# Reading a nanobody interface on a DUF2325 domain-containing protein

An aspartate sits on a helix of the target, a DUF2325 domain-containing protein, facing a cluster of arginines in the starting nanobody. Beside it lie a hydrophobic patch and a stretch of exposed backbone. Every structure here, like every gain, loss or tie, is calculated rather than measured.

Target sequence: MSVLVIGADEITPIRAVLHDLGAKKIEHWDARNENRVNRKPIPCDTECIVMLTSFLNHNTMKKIKNEAKKRKIPLVCAKRSVSCVYCEYCKIFNLNKEFSCYKG

Starting nanobody: QVQLVESGGGVVQPGRSLRLSCAASGFTYITLRSGWYRQAPGKQRELVASIRYVGGTTYYADSVKGRFTISRDNSKNTMYLQMNSLKPEDTAVYYCAKRALVSSYDIARVWGQGTQVTVSS

A model of the two together, with the target as the first chain:
Amino acid sequence: MSVLVIGADEITPIRAVLHDLGAKKIEHWDARNENRVNRKPIPCDTECIVMLTSFLNHNTMKKIKNEAKKRKIPLVCAKRSVSCVYCEYCKIFNLNKEFSCYKG
Amino acid sequence: QVQLVESGGGVVQPGRSLRLSCAASGFTYITLRSGWYRQAPGKQRELVASIRYVGGTTYYADSVKGRFTISRDNSKNTMYLQMNSLKPEDTAVYYCAKRALVSSYDIARVWGQGTQVTVSS
């Protein structure tokens, strides 16, 4: 699965989580790269978008949501945390059957 | 605090089999991947086999493909390494490891203490 992560300036732990969830290609657009979000469409091989909502302005989030809806690409909205990304990604792709989310 | 304890090591003749077990205890965070590593004297620790918790995809080092099988039993919180057709070059300390979410923001690898496997005549 080819995943586009949008938001935050550094996503190393999130990249590791997505790889272990089955993502094969992970591209990252940080929020400070406004020209890329405004000037180019989401890559045609993107199969899922992970939007890190804590690091994006409202106009950028609206553009991403509209493009995902138009192209019928699954959109995962999550805070920048590995637990939130894990749970929301699993929810969208119905991966809960083989494991449980738990905390202490 | 997850604790990993390996068992099932020993001394065996070439061509024989062993099954290693890795039991996890304590509070368990979300586990992403589990694996077996080994370290022979004077060599670096190497990945032998791993399994992703989501989808169950396995990896094997070329040196053990077709001979070793990784598996897990979620009901017992235990991971296994079945080692068939053992060779002297498989002699090493074997370690189990988990990569897990240890907080909302952090991933860490947790190691066991190791179990010795010796393959000799």

Numbering is sequential along each chain and follows no antibody scheme. Each mutant is made from the best design so far and ranked against it.

## CDR1 and CDR2 at the aspartate

Problem: Binder R33 forms a salt bridge with target D20. What does R33N do?

Solution: It is predicted to weaken binding, so R33 stays. The mutant cannot be placed reliably on the target, probably because short, neutral asparagine cannot replace the charge pair.

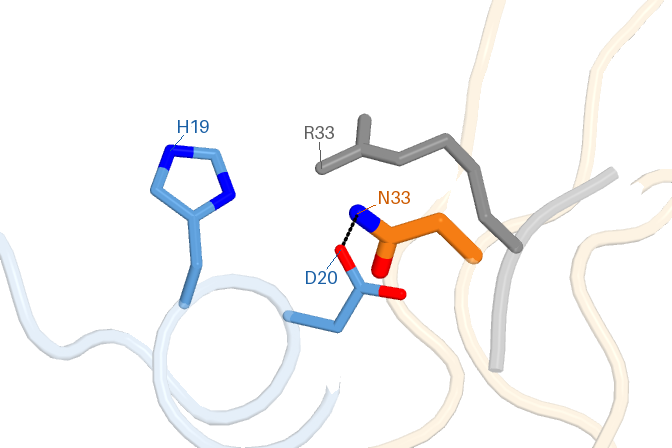
R33N beside target H19 and D20, with the old side chain gray, the new one orange and target residues blue. These views use one predicted model apiece and draw its polar contacts as dashes; the description keeps to bonds found in a majority of the models.

Problem: Binder R52 hydrogen-bonds to the backbone of target H19 and rests against D20. How does R52T fare?

Solution: Predicted affinity rises, and R52T is carried forward. T52 still touches D20, but the hydrogen bond disappears, as do binder I107's contacts with target P13 and V17. The contacts do not explain the gain, though less crowding of positive charge may help.

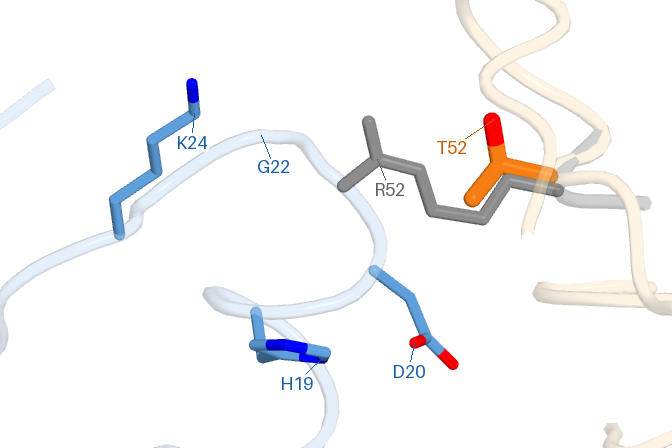
R52T with target H19, D20, G22 and K24.

## The CDR3 and CDR2 flanks

Problem: Binder Y105, in CDR3, lies against target S81. What follows from Y105N?

Solution: The predicted loss is large, and Y105 stays. No dependable binding mode emerges, suggesting that a small amide cannot supply the ring's packing surface.

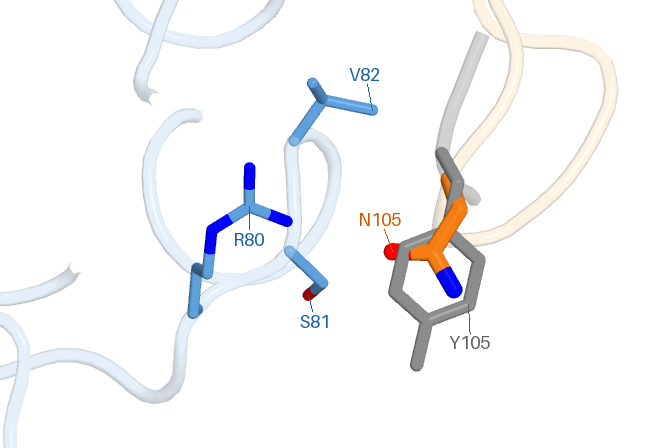
Y105N with target R80, S81 and V82.

Problem: Binder T52, in CDR2, touches target D20. How does T52S compare?

Solution: The calculation strongly disfavors it, so T52 remains. The complex becomes uncertain. Serine may offer too little carbon surface where both threonine and arginine can pack.

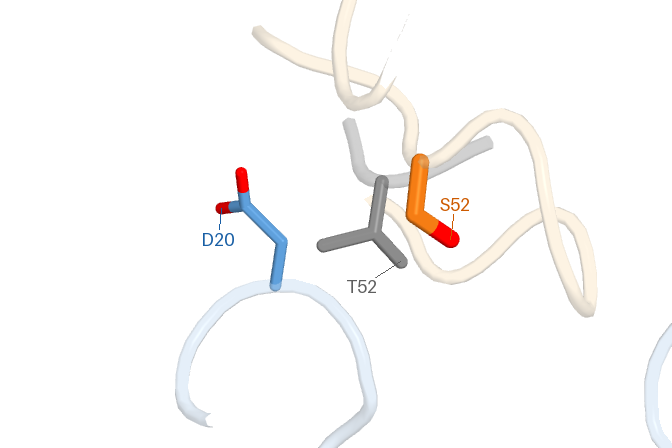
T52S beside target D20.

Problem: The backbone of binder S104, in CDR3, hydrogen-bonds to the backbone of target V82 and S83. What does S104T do?

Solution: Predicted affinity is about the same, and S104 is retained. Threonine keeps those bonds, plausibly because they need only main-chain atoms.

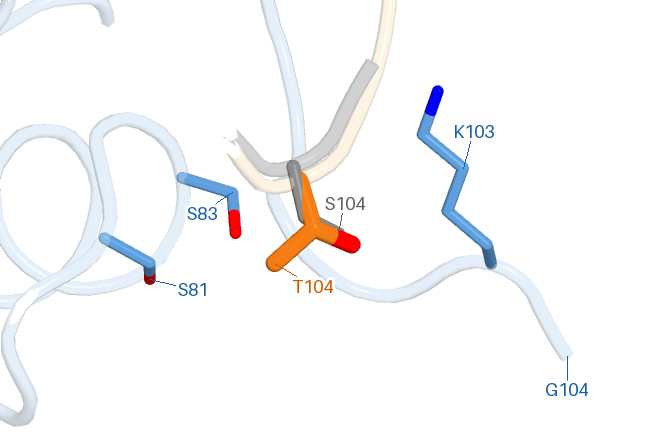
S104T with target S81, S83, K103 and G104.

Problem: What happens when Y105R replaces the binder ring that touches target S81?

Solution: Predicted affinity falls sharply, and tyrosine stays. The nanobody's placement is unresolved. Arginine has reach, but its flexible, charged chain is probably a poor substitute for an aromatic ring.

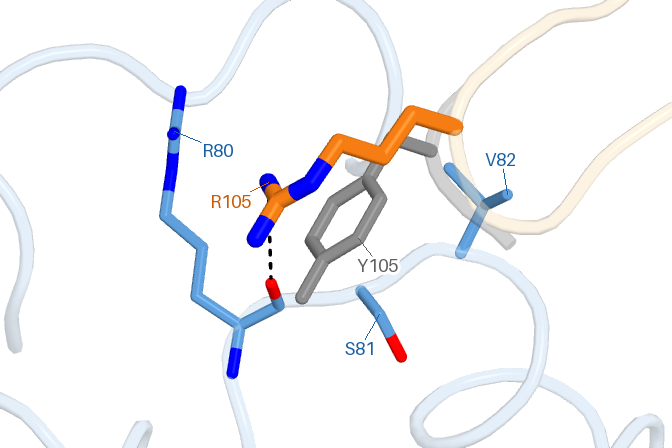
Y105R with target R80, S81 and V82.

Problem: Binder Y53, in CDR2, only grazes target Y86 and N96. How does Y53Q fare?

Solution: The calculation finds little difference, so Y53 is kept. Glutamine makes no lasting target contact, suggesting that the ring's light touch contributes little.

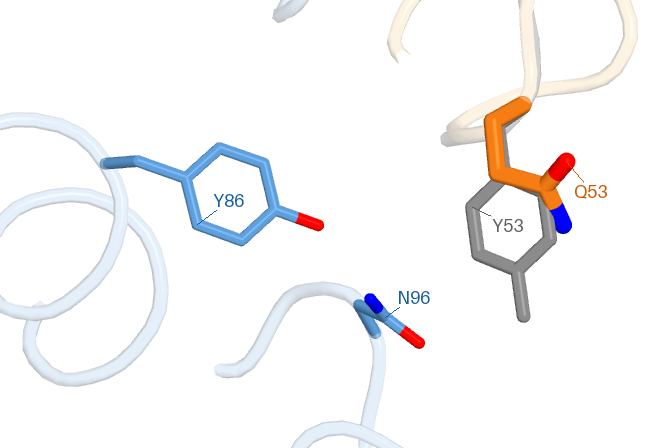
Y53Q with target Y86 and N96.

Problem: Binder V54, also in CDR2, nestles against target L21 and L95. What is the effect of V54N?

Solution: It is predicted to weaken binding greatly, and V54 stays. No trustworthy arrangement results. A polar amide between leucines would likely shed water without finding hydrogen-bond partners.

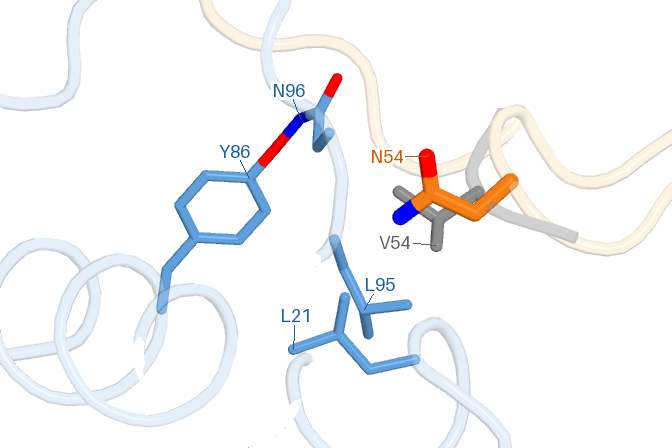
V54N with target L21, Y86, L95 and N96.

Problem: Y105M puts methionine where the binder's tyrosine meets target S81. How does it rank?

Solution: This is a large predicted loss, and the replacement is dropped. The model settles on no clear complex, so hydrophobicity alone seems insufficient here.

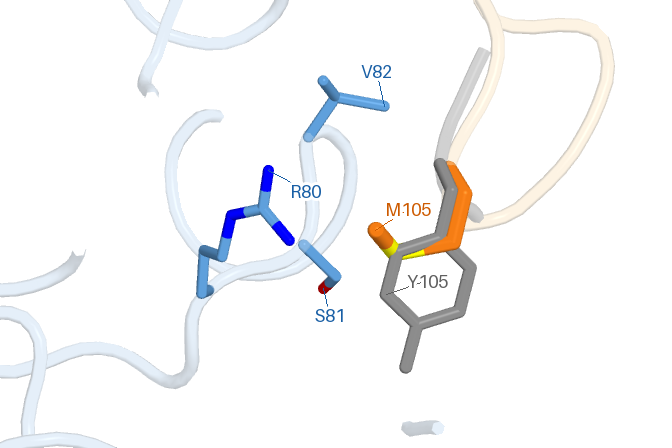
Y105M with target R80, S81 and V82.

## CDR1 and the outlying CDR3 positions

Problem: Binder I30, in CDR1, contacts target Y86 and F99. What does I30M do?

Solution: Predicted affinity falls steeply, so I30 remains. Methionine keeps Y86 but loses F99, while binder L101 trades target Y86 for S83. Branched isoleucine probably fits these rings better and helps position its neighbors.

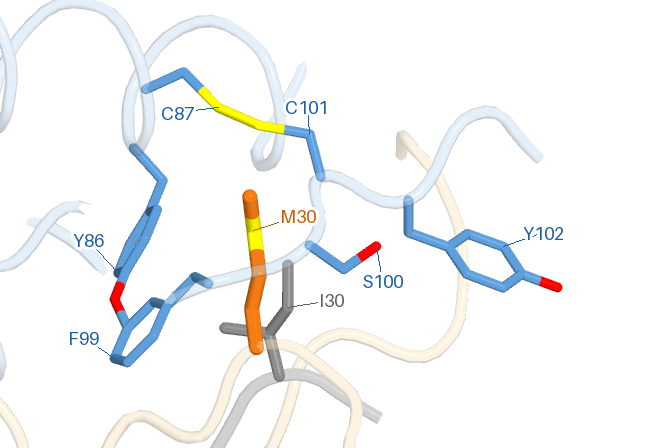
I30M with target Y86, C87, F99, S100, C101 and Y102.

Problem: Binder V102, in CDR3, has no persistent contact with the target. What follows from V102T?

Solution: It is heavily disfavored by the calculation, and V102 stays. The binding mode becomes uncertain, which direct contacts cannot explain. Swapping a methyl for a hydroxyl may disturb the loop's own packing.

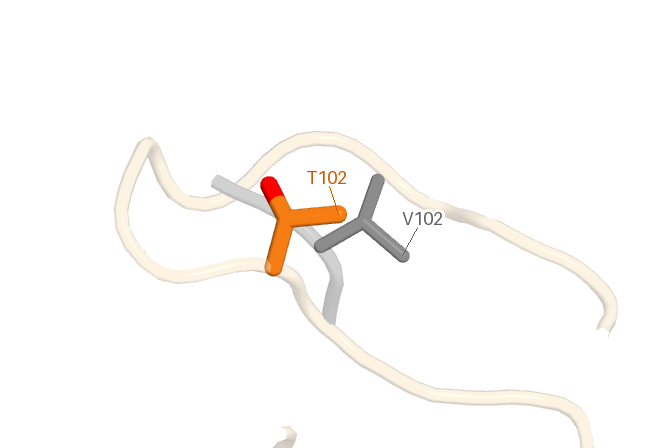
V102T laid onto the earlier design's pose, with no target residue close enough to draw.

Problem: Binder R33, in CDR1, now both presses against target D20 and forms a salt bridge with it. How does R33L fare?

Solution: Binding is predicted to weaken greatly, so arginine is kept. Leucine, like asparagine, yields no reliable complex, which points to a need for arginine's charge and reach.

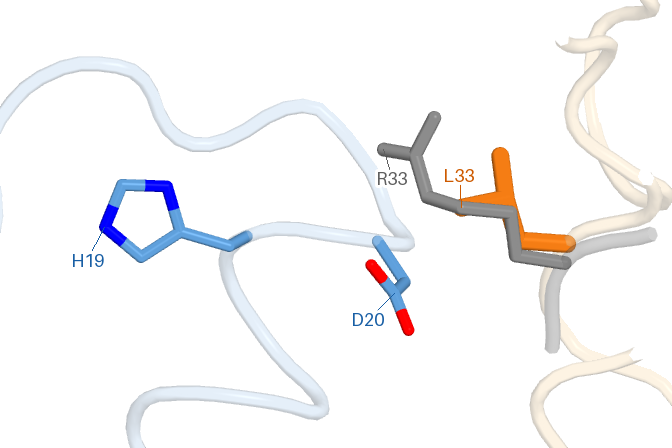
R33L with target H19 and D20.

Problem: Binder R109, in CDR3, makes no sustained target contact. What does the charge reversal R109E do?

Solution: Predicted affinity falls, and R109 stays. Glutamate also lacks a steady partner, so contacts leave the loss unexplained. Longer-range electrostatics or loop shape may be involved.

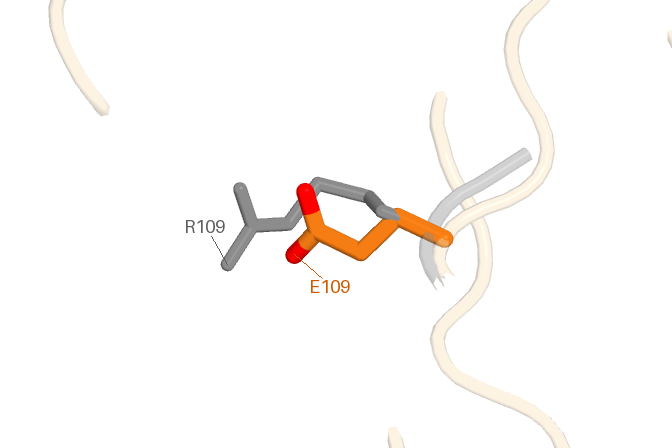
R109E, with no target residue near enough to draw.

## CDR3 along the target helices

Problem: Binder L101 sits against target V82 and Y86. What is the effect of L101N?

Solution: The calculation strongly disfavors it, and it is set aside. The nanobody has no well-defined position, probably because an amide suits this hydrophobic patch poorly.

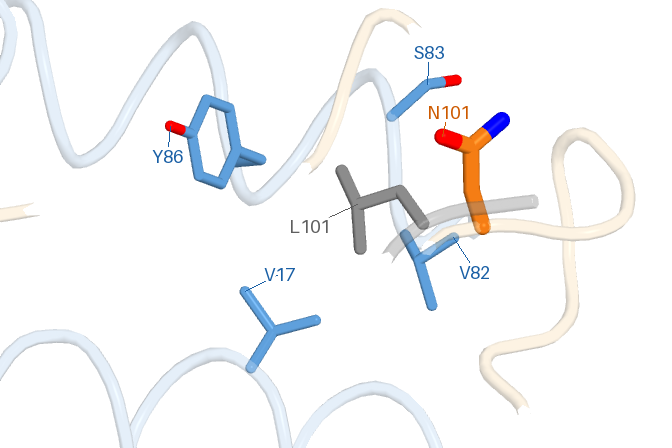
L101N with target V17, V82, S83 and Y86.

Problem: L101I moves the branch point of the same binder side chain, against target V82 and Y86. How does it compare?

Solution: It is predicted to strengthen binding and joins R52T in the best design so far. I101 keeps those contacts and adds target V17 and S83, while binder I107 regains target P13 and V17. Branching nearer the backbone appears to seat the loop more snugly.

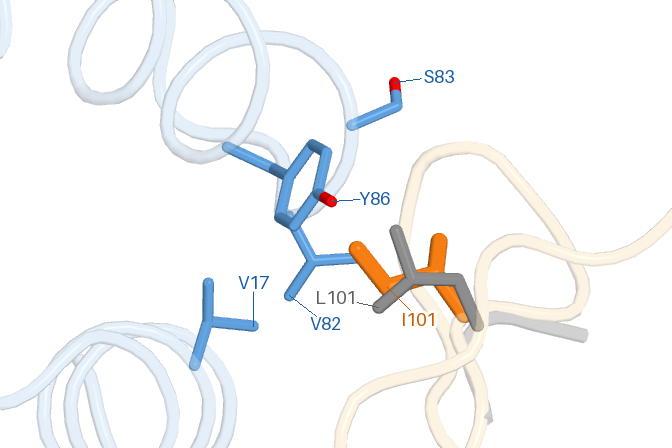
L101I with target V17, V82, S83 and Y86.

Problem: Binder Y105 still leans on target S81. What does Y105W do?

Solution: The result is a predicted loss, so tyrosine remains. Tryptophan reaches target I11, P13, I14 and R80 as well as S81. However, binder I30 loses target F99, binder S104 loses its backbone bond to target S83, and binder I107 loses target V82. The larger ring may gain its contacts by shifting the rest of the interface.

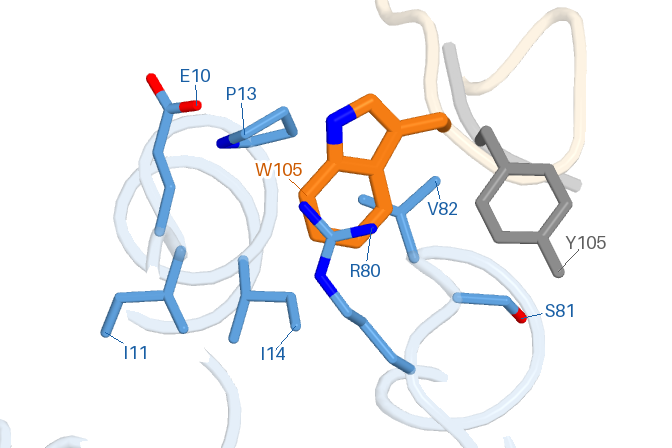
Y105W with target E10, I11, P13, I14, R80, S81 and V82.

Problem: Binder D106 just brushes target V82. How does D106V fare?

Solution: Predicted binding is essentially unchanged, and D106 stays. Valine touches V82 just as lightly, so neither side chain seems to contribute much.

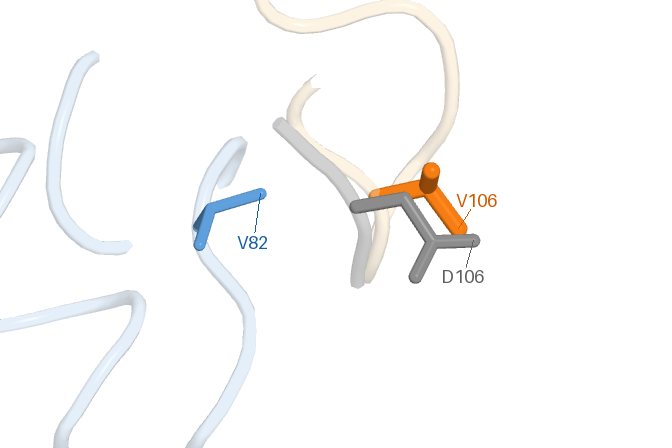
D106V beside target V82.

Problem: Binder S104 pairs its backbone with that of target V82 and S83. What follows from S104Y?

Solution: It gives a predicted gain and is carried forward. Y104 preserves the pairing, adds a backbone hydrogen bond to target S81, and lies against target S81, C84, Y102, K103 and G104. Binder I101 also gains packing with target Y102, and binder R33 with target D20. The ring likely reaches a C-terminal surface that serine and threonine are too short to use.

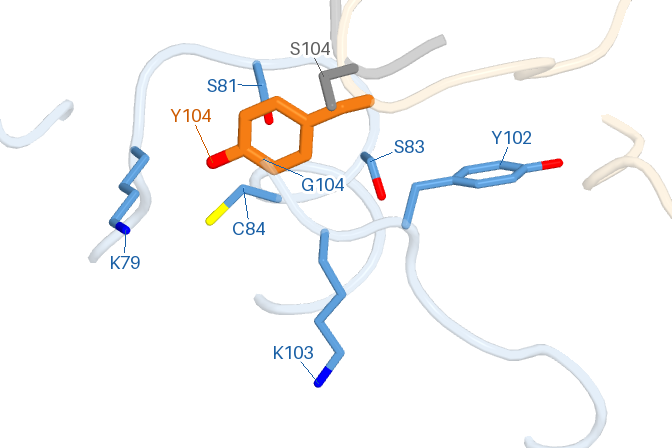
S104Y with target K79, S81, S83, C84, Y102, K103 and G104.

## The whole interface

The best design overall carries R52T, L101I and S104Y. The calculation favors it over the start by a wide margin and models its interface with confidence.

Final nanobody: QVQLVESGGGVVQPGRSLRLSCAASGFTYITLRSGWYRQAPGKQRELVASITYVGGTTYYADSVKGRFTISRDNSKNTMYLQMNSLKPEDTAVYYCAKRAIVSYYDIARVWGQGTQVTVSS

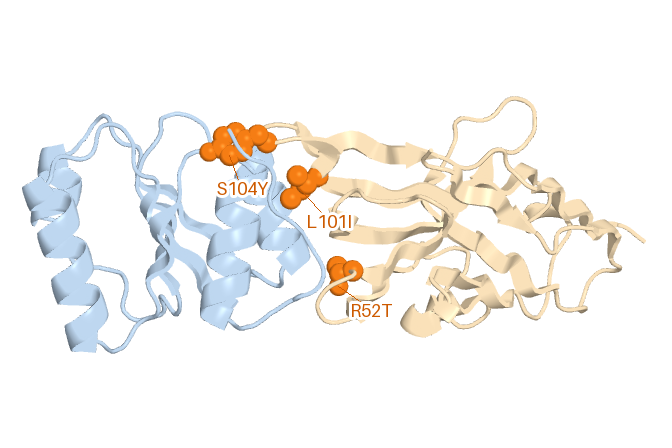
The final complex, with the target pale blue, the binder pale orange and side chains that differ from the start as orange spheres.

Around target D20, the predictions favor positive charge at binder R33, accompanied by a salt bridge from binder R99, which is not varied here. At nearby binder position 52, they prefer threonine to arginine or serine.

On the hydrophobic surface, they favor branched nonpolar side chains: binder I30 against target Y86, F99 and Y102, binder V54 against target L21 and L95, and binder I101 against target V17, V82 and Y86. Binder L32 and I107 add modelled packing, though neither is tested.

Along target S81 to S83, they favor backbone pairing from binder position 104, with a tyrosine there to reach the target's C-terminal tail and another at binder position 105. Binder positions 53 and 106 tolerate the replacements tried.

The predictions argue against putting polar amides on the hydrophobic surface, removing the charge of binder R33, or exchanging binder Y105 for a nonaromatic side chain or a bulkier ring. They also favor keeping binder V102 and R109, even though neither steadily touches the target.